# Reading an Antibody Interface on a DUF5519 Family Protein

## The target and its site

The target is a DUF5519 family protein from Gammaproteobacteria, and the sequence shown may be one domain of it. The binder is an antibody Fv, a paired VH and VL. Every structure and every binding outcome here comes from computation; nothing was measured in a laboratory.

Target sequence: MAKLRKKLITELEKISGVDIHLWRPDRDFMVIDYKGKEIAHFHGNNEIDIRLSPEFVKKEGLVQAPNRIGHLNRKNGGTWLVCRFTRESHLAEVKRLVNVAIELR

Starting binder: VH: QVQLQQPGAELVKPGTSMKLSCKASGYTFTEEDMHWVKQRPGQGLEWIGMIIPKYDSIKYNENFKSKATLTVDKSSSTAYMQFSSLTSEDSAVYYCVREYYDEELKDSVMAYWGQGTTLTVSS VL: DIVLTQSPASLAVSLGQRATISCRASESLLYRGKNYLHWYQQKPGQPPKLLIFRASTLQSGIPVRFSGSGSRTDFTLTINPVEADDVATYYCHQSFKGPSTFGSGTKLEIK

Predicted complex (target, then binder):
Amino acid sequence: MAKLRKKLITELEKISGVDIHLWRPDRDFMVIDYKGKEIAHFHGNNEIDIRLSPEFVKKEGLVQAPNRIGHLNRKNGGTWLVCRFTRESHLAEVKRLVNVAIELR
Amino acid sequence: QVQLQQPGAELVKPGTSMKLSCKASGYTFTEEDMHWVKQRPGQGLEWIGMIIPKYDSIKYNENFKSKATLTVDKSSSTAYMQFSSLTSEDSAVYYCVREYYDEELKDSVMAYWGQGTTLTVSS
Amino acid sequence: DIVLTQSPASLAVSLGQRATISCRASESLLYRGKNYLHWYQQKPGQPPKLLIFRASTLQSGIPVRFSGSGSRTDFTLTINPVEADDVATYYCHQSFKGPSTFGSGTKLEIK
Repeated sequence: MAKLRKKLITELEKISGVDIHLWRPDRDFMVIDYKGKEIAHFHGNNEIDIRLSPEFVKKEGLVQAPNRIGHLNRKNGGTWLVCRFTRESHLAEVKRLVNVAIELR
Repeated sequence: QVQLQQPGAELVKPGTSMKLSCKASGYTFTEEDMHWVKQRPGQGLEWIGMIIPKYDSIKYNENFKSKATLTVDKSSSTAYMQFSSLTSEDSAVYYCVREYYDEELKDSVMAYWGQGTTLTVSS
Repeated sequence: DIVLTQSPASLAVSLGQRATISCRASESLLYRGKNYLHWYQQKPGQPPKLLIFRASTLQSGIPVRFSGSGSRTDFTLTINPVEADDVATYYCHQSFKGPSTFGSGTKLEIK
């Protein structure tokens, strides 16, 4: 729902160095930057793709056992996690993963 | 090589409906957005609308909403534009146009144009 | 709808000289440091060909004698030096706001 995405954006914007904006003015495609580098982006209202690292993917075993709310996008070297969030209870894990993406910077 | 294959010409009678095709090859059809553009002699270029095949999303220019219906067939990598009821004002060249995303620039633009279909609506 | 006003409507330039084509937008096309204005070349019987996107970025395979400049509402396509192969109609195009719109075109001739 659009309400879940809006709630998540409000929370993430509180993080110092995070900038959330439209990729293009004519598209509903929101990008999340940390200190000028893309760390995540939304696809529509209920999907967020989060940039991880090869080390984190390996450490967490994400190739073998997907995250509870997401799976790896194999096309980009397998370091982007595609997460779906359809309930408020999903937002805590999304926020945790975004903070992981920040820490991996 | 990206290719967008369109029939060269179509001759049709007023009041009929017609479906123009644009067959794509040389890329993953669902990964790139597709536009349709009309060009009449002396009237320049008009954007009709676009399809985002990955999400089955369609945007229309309001001026064309009642005239044209955009669809895709993902299994054949083909985009279609169907006219509801043809008039002489629909006589034009119609282009399908694929966006290209440049990874270095992190941006996309209408870059790959089909050769166009010349539609003539005549009694 | 965003109106793009091109000038001149036609232009005659000697081989080896500079051609300058103007495009003015009815509202700013600038978003977060990027101008969503593009330039196309169209020769008779051919589809448009992308020359420049985002005002100033040269498309791959386009000669460096083509350049674009400008920001917000005022944009320029420059061809220097003009060659015989440049006889065509040139269009500006905006992708800032739907519906996407084109300028009315500038026809370039060699005199």

Residues are numbered sequentially along each chain, not by an antibody numbering scheme.

The starting design is modelled on a strand carrying target Asp19, His21 and Leu22, the loop that follows it (target Trp23 to Arg27), and target His43 on a nearby strand. The loop mixes a broad aromatic, a proline and two arginines. VH Asp33 and VH Glu99 bring negative charge to the arginines, VH Tyr101 lies against target Trp23, and VL Tyr31, Tyr36 and Phe96 cover target Pro25. VL Arg32 forms a salt bridge with target Asp19.

Each design below is compared with the parent sequence, meaning the best design so far.

## CDR-H3 and CDR-L3 over target Trp23 to Pro25

Is VH p.Asp107Asn/VL p.Phe96Leu a neutral change as far as binding goes?

Prediction: No, it's detrimental, and the parent sequence stays as it was. VH Asp107 only grazes target Trp23 and Arg24, while VL Phe96 packs against target Pro25. With both edits in place, the model no longer settles on a trustworthy arrangement. One inference is that leucine offers the proline a smaller, non-aromatic partner, though the two edits aren't separated.

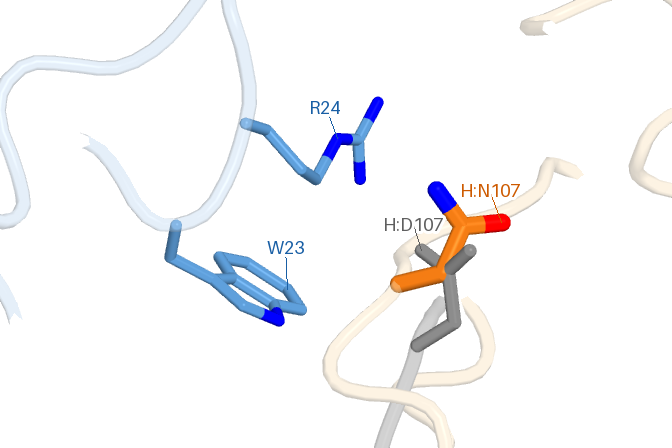
VH p.Asp107Asn near target Trp23 and Arg24, with the old side chain in gray, the new one in orange and target residues in blue. Throughout, dashed lines are the polar contacts of just the one model drawn; some don't hold up in repeat predictions, and the text doesn't count them.

What's the binding outcome of VH p.Asp107Gln/VH p.Val109Gly/VL p.Lys34Ile?

Prediction: A reduction, so none of the three edits is kept. In the parent sequence, VH Asp107 has its light contact with target Trp23 and Arg24, and neither VH Val109 nor VL Lys34 touches the target steadily. The variant has no dependable modelled pose. Such sparse contacts don't explain the loss.

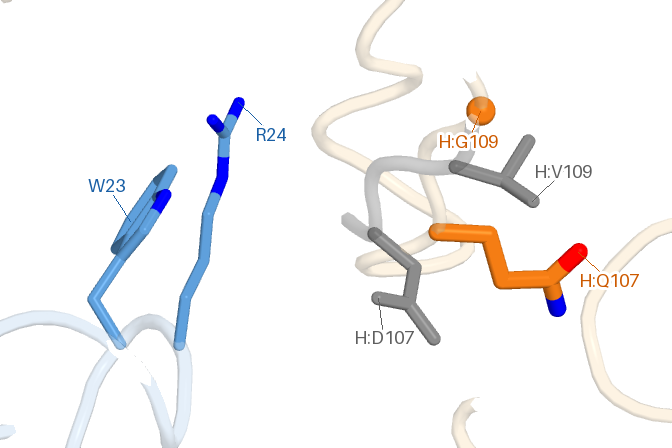
VH p.Asp107Gln and VH p.Val109Gly, drawn with target Trp23 and Arg24.

## CDR-H2 and CDR-L3 at target Asp26 and Arg27

Does the VH p.Met50Tyr/VL p.Gly98Leu variant outperform the parent sequence at binding?

Prediction: Yes, it outperforms, and both edits are carried forward. VH Tyr50 lies against target Arg27, as the methionine did. VL Gly98 had no steady contact, whereas VL Leu98 packs on target Asp26. VH Glu31 also gains a salt bridge with target Arg74, while VH Lys59 and the backbone of VH Ser108 each lose a hydrogen bond. A reasonable inference is that the larger side chains cover more of this corner; the share due to each is unknown.

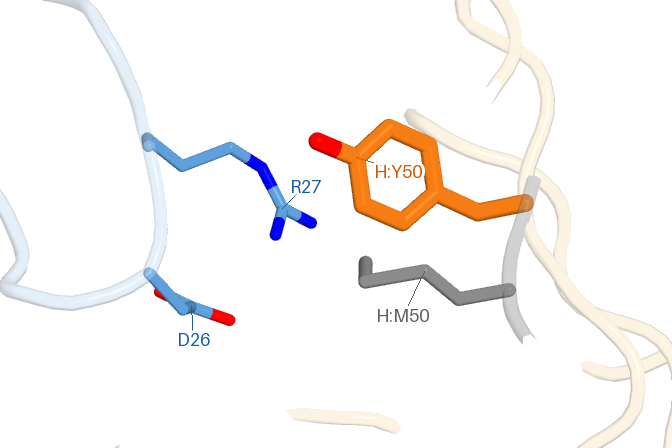
VH p.Met50Tyr beside target Asp26 and Arg27.

## CDR-H3 around position 103

Does the VH p.Glu103Tyr/VL p.Ser95Asn variant bind the target less well than the parent sequence?

Prediction: No, just as well, but with no advantage the parent sequence is retained. VH Glu103 brushes target Asn73 and Lys75; its tyrosine replacement packs on target Asn76. VL position 95 makes only light contact either way. VH Tyr50 gains a hydrogen bond to target Arg27, and VH Glu31 loses its salt bridge with target Arg74. These changes may roughly cancel.

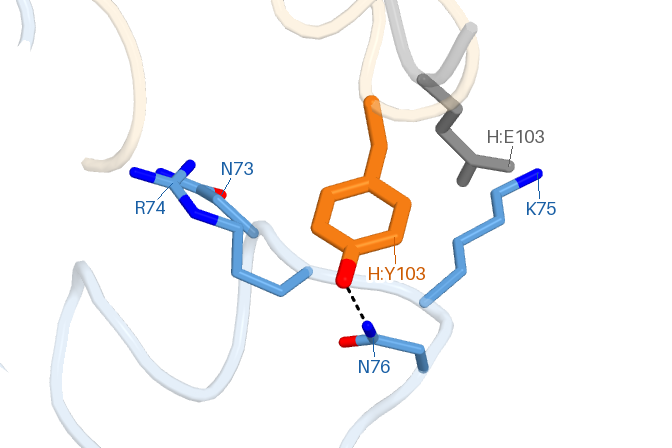
VH p.Glu103Tyr with target Asn73, Arg74, Lys75 and Asn76.

Does VH p.Glu103Tyr/VL p.Lys97Ser leave the binding affinity of the binder intact?

Prediction: Yes, affinity is intact, and the parent sequence again stands. This time VH Tyr103 packs on target Leu72. VL position 97 skims target Asp26 as lysine or as serine. The VH Glu31 salt bridge with target Arg74 disappears here too, so the new aromatic contact may only make up for a lost charge pair.

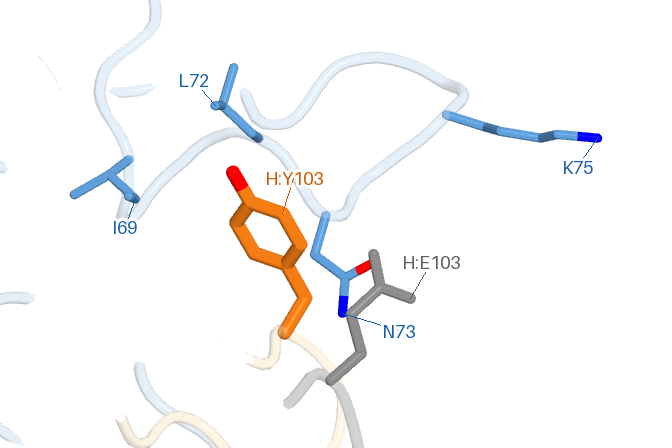
VH p.Glu103Tyr with target Ile69, Leu72, Asn73 and Lys75.

Report the expected binding outcome of VH p.Tyr101Phe/VH p.Glu103Tyr/VH p.Asp107Ile relative to the parent sequence.

Prediction: Likely improved relative to the parent sequence, and all three edits are carried forward. The modelled pose shifts. VH Tyr103 now packs on target Trp23, Phe29 and Glu38 and hydrogen-bonds to Glu38. VH Phe101 keeps the packing on target Trp23, and VH Ile107 just meets that residue. VH Asp33 gains a salt bridge with target Arg24, and VH Tyr50 a hydrogen bond to target Arg27. The inference is that tyrosine suits this spot because it offers both a ring and a polar group. Still, the same edit made no difference in two other combinations, so the credit belongs to the set.

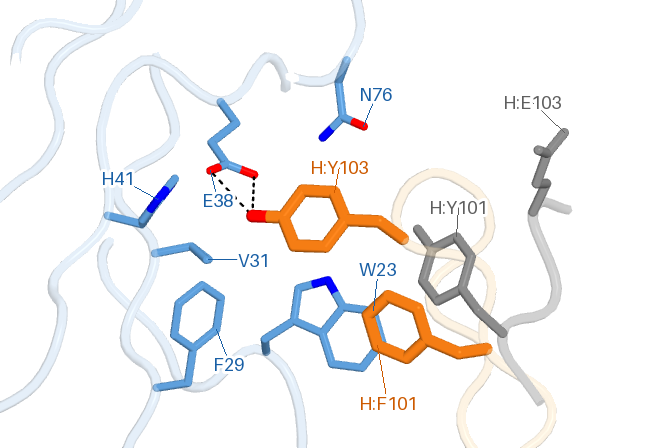
VH p.Glu103Tyr and VH p.Tyr101Phe with target Trp23, Phe29, Val31, Glu38, His41 and Asn76.

## CDR-H2 and CDR-H3 side by side

Is VH p.Tyr50Leu/VH p.Tyr103Asn a neutral change as far as binding goes?

Prediction: No, it's strongly detrimental, and the parent sequence is unchanged. VH Tyr50 packs on and hydrogen-bonds to target Arg27, while VH Tyr103 does the same with target Glu38 and also covers Trp23 and Phe29. Neither replacement yields a pose worth trusting. Both are smaller and lack a ring, which probably matters, but the edits can't be told apart.

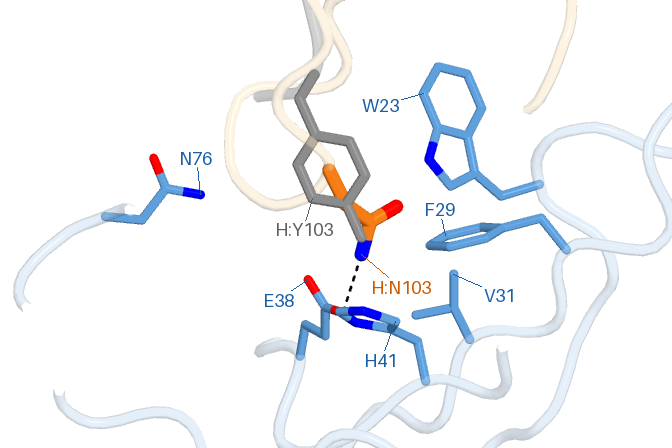
VH p.Tyr103Asn with target Trp23, Phe29, Val31, Glu38, His41 and Asn76.

What's the binding outcome of VH p.Tyr50Trp/VH p.Tyr103Phe?

Prediction: A reduction, and both tyrosines remain in the parent sequence. Packing is still ample: VH Trp50 lies on target Asp26 and Arg27, and VH Phe103 on Trp23, Phe29, Val31 and Glu38. What goes missing is the hydrogen bonds from these two side chains to target Arg27 and Glu38, along with the VH Glu99 salt bridge to Arg27. Aromatic bulk alone seems not to replace those polar links.

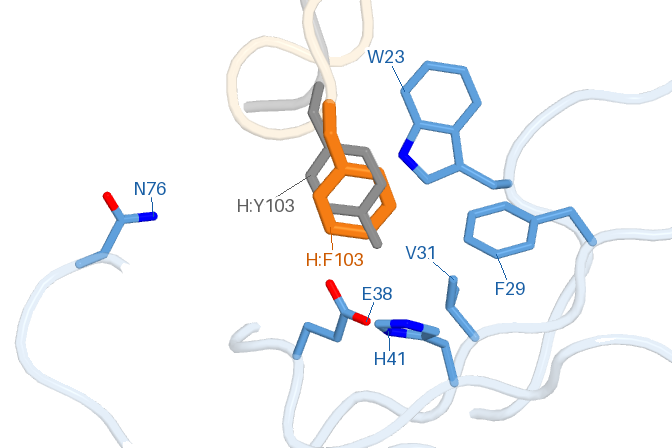
VH p.Tyr103Phe with target Trp23, Phe29, Val31, Glu38, His41 and Asn76.

Does the VH p.Tyr50Met/VH p.Ser108Asp/VL p.Tyr36Phe variant outperform the parent sequence at binding?

Prediction: No, it underperforms by a wide margin, and nothing is carried forward. VH Met50 still packs on target Arg27 but loses the hydrogen bond. VH Ser108 gives up its packing on target Trp23 and its hydrogen bond to Arg24, leaving VH Asp108 with slight contact. VL Phe36 packs well, on target Arg24 and Pro25. A new salt bridge from VH Lys54 to target Glu47 doesn't rescue the design, perhaps because several polar links around the arginines are lost at once.

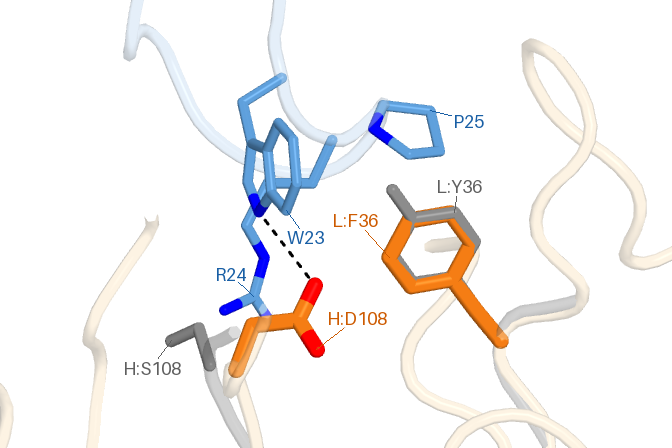
VL p.Tyr36Phe and VH p.Ser108Asp with target Trp23, Arg24 and Pro25.

## CDR-H1, CDR-H2 and CDR-L1

Does the VH p.Asp33Leu/VH p.Tyr55Ser/VL p.Tyr31Phe variant bind the target less well than the parent sequence?

Prediction: Yes, far less well, so the parent sequence holds. VH Asp33 forms salt bridges with target Arg24 and Arg27. VH Tyr55 touches target His43 lightly, and VL Tyr31 packs on target Leu22 and Pro25 while its side chain hydrogen-bonds to the backbone of Leu22. The variant's pose is unreliable. Leucine can't pair with the arginines' positive charge, a likely part of the problem, though not an isolated one.

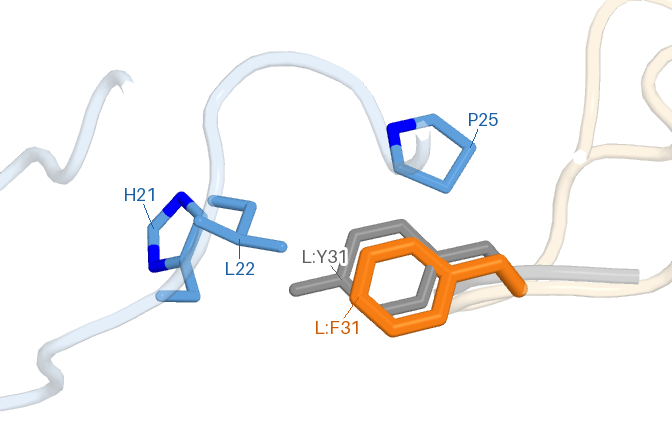
VL p.Tyr31Phe with target His21, Leu22 and Pro25.

## CDR-H3 and CDR-L3 around target Arg24

Does VH p.Glu104His/VH p.Lys106Gly/VL p.Ser95Asp leave the binding affinity of the binder intact?

Prediction: No, affinity drops sharply, and the parent sequence is kept. VL Asp95 does gain a salt bridge with target Arg24, but VH Asp33 loses its own with the same residue. VH Lys106 had hydrogen-bonded to target His21 and packed on Trp23; VH Gly106 scarcely meets Trp23. VH position 104 has only marginal contact before and after. Glycine has no side chain to do lysine's work, which may account for some of the drop.

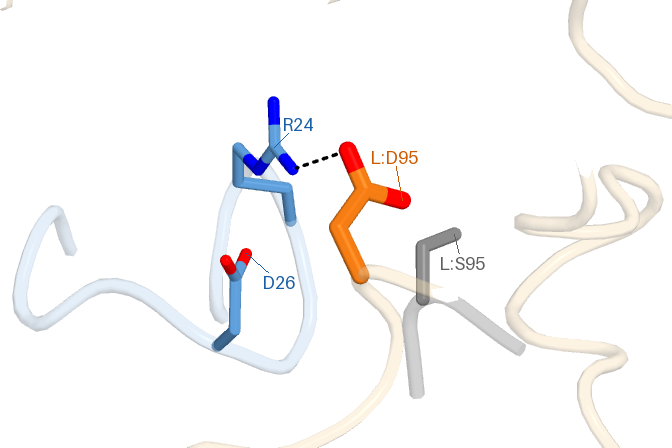
VL p.Ser95Asp with target Arg24 and Asp26.

Report the expected binding outcome of VL p.Ser95Asp/VL p.Phe96Val/VL p.Pro99Arg relative to the parent sequence.

Prediction: Likely impaired relative to the parent sequence, which remains in place. VL Asp95 again forms a salt bridge with target Arg24, yet the pose shifts and the salt bridges from VH Asp33 and VH Glu99 to the target's arginines are lost. VL Val96 only skims target Pro25, where phenylalanine had packed, and VL position 99 has no steady contact either way. The inference is that the added acid competes for an arginine already served by VH.

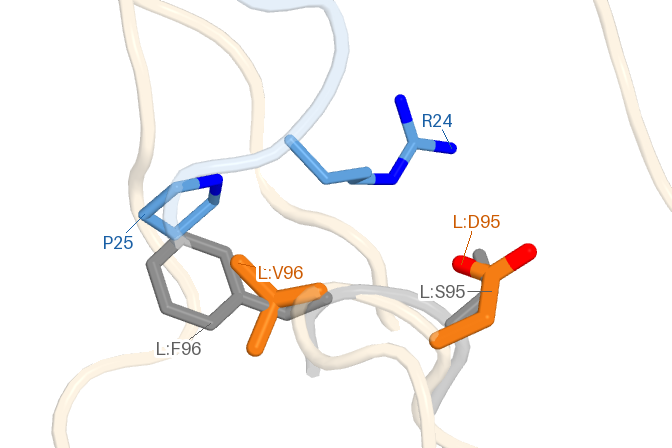
VL p.Phe96Val and VL p.Ser95Asp with target Arg24 and Pro25.

## The light-chain face and its VH neighbors

Is VH p.Tyr55Trp/VL p.Tyr31Trp/VL p.Leu98Tyr a neutral change as far as binding goes?

Prediction: No, it's severely detrimental, and the parent sequence is unaltered. The new side chains all find partners: VH Trp55 on target His43, VL Trp31 on Arg24 and Pro25, and VL Tyr98 on Asp26 and Arg27. Meanwhile, VH Asp33 loses its salt bridge with target Arg24, and VH Tyr50 and Tyr103 lose their hydrogen bonds to Arg27 and Glu38. The added bulk may disturb those links.

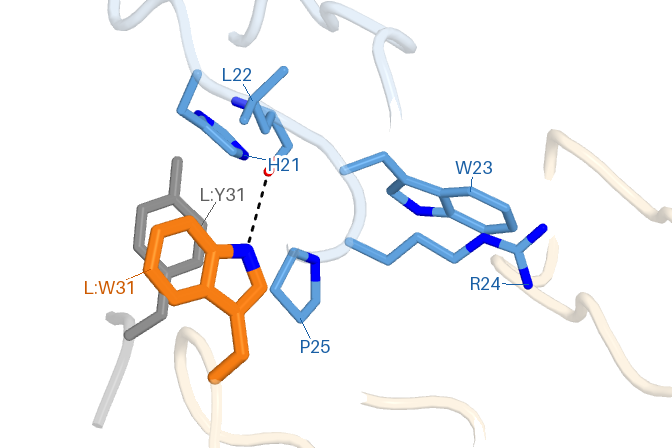
VL p.Tyr31Trp with target His21, Leu22, Trp23, Arg24 and Pro25.

What's the binding outcome of VH p.Ser108Leu/VL p.Tyr31Ser/VL p.Phe96Tyr?

Prediction: A large reduction, with no edit kept. The pose shifts, and VL Ser31 and VL Tyr96 both end up without steady target contact. VH Leu108 packs on target Trp23 and Arg24 but no longer hydrogen-bonds to Arg24. Serine is probably too small to cover what VL Tyr31 covered, though the three edits act together.

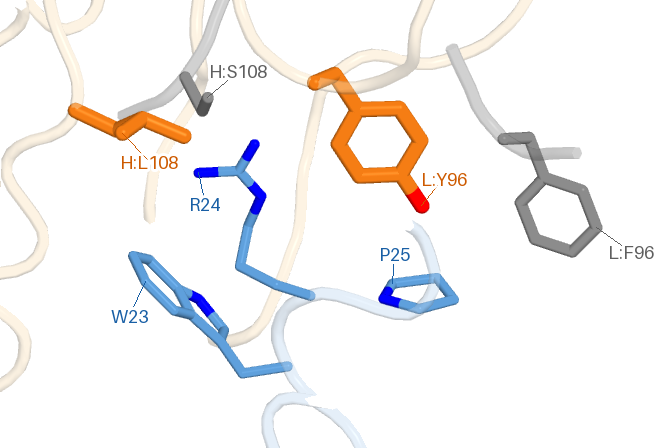
VH p.Ser108Leu and VL p.Phe96Tyr with target Trp23, Arg24 and Pro25.

Does the VH p.Ile107Met/VH p.Ser108Tyr/VL p.Arg32Lys variant outperform the parent sequence at binding?

Prediction: No, it falls far short, and the parent sequence stands. VL Arg32 forms a salt bridge with target Asp19 and both packs on and hydrogen-bonds to His21. VH Ser108 serves target Trp23 and Arg24, and VH Ile107 barely reaches Trp23. No credible pose emerges for the variant. Lysine keeps the positive charge, so charge alone doesn't explain the result, and the contacts can't say which edit matters most.

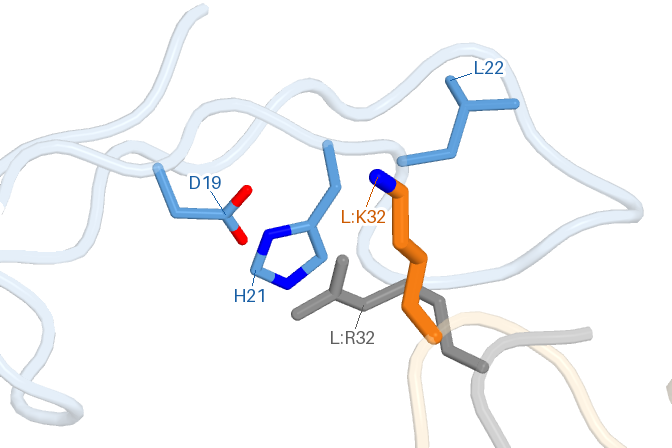
VL p.Arg32Lys with target Asp19, His21 and Leu22.

## The best design

Best design: VH: QVQLQQPGAELVKPGTSMKLSCKASGYTFTEEDMHWVKQRPGQGLEWIGYIIPKYDSIKYNENFKSKATLTVDKSSSTAYMQFSSLTSEDSAVYYCVREYFDYELKISVMAYWGQGTTLTVSS VL: DIVLTQSPASLAVSLGQRATISCRASESLLYRGKNYLHWYQQKPGQPPKLLIFRASTLQSGIPVRFSGSGSRTDFTLTINPVEADDVATYYCHQSFKLPSTFGSGTKLEIK

It carries VH p.Met50Tyr/VH p.Tyr101Phe/VH p.Glu103Tyr/VH p.Asp107Ile/VL p.Gly98Leu and is predicted to bind far better than the starting design.

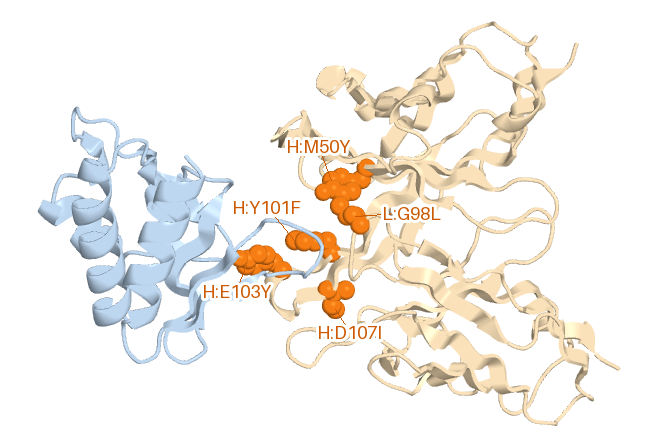
The whole final complex, with the target in pale blue, the binder in pale orange and the side chains that differ from the start as orange spheres.

## What this target wants from a binder

The predictions favor negative charge facing target Arg24 and Arg27, supplied by VH Asp33 and VH Glu99. Glu99 was never edited, so its role rests on its contacts alone. Adding a further acid at VL 95 or VH 108 appears only in weaker designs.

At VH 50 and VH 103, the predictions favor tyrosine, which combines a ring with hydrogen bonding to target Arg27 and Glu38. Leucine, methionine or tryptophan at 50, and asparagine or phenylalanine at 103, all appear in weaker designs. The benefit of Tyr103 seems to depend on its neighbors.

Target Trp23 is best met by an aromatic at VH 101, with VH Lys106 and a small, polar VH Ser108 beside it. Aspartate, leucine and tyrosine at 108 all came with large predicted losses, always alongside other edits.

On the light chain, the safer choices are Tyr31 over target Leu22 and Pro25, Arg32 toward Asp19 and His21, and Phe96 against Pro25. Every replacement tried at these positions sits in a weaker design, including close relatives such as phenylalanine at 31, lysine at 32 and tyrosine at 96. Leucine at VL 98 suits target Asp26, while tyrosine there was tried only in a losing combination.

The broad caution is to avoid gaining packing or a new charge pair at the expense of the existing links to target Arg24, Arg27 and Glu38. Because most edits were tested together, these are preferences to test one at a time, not settled rules.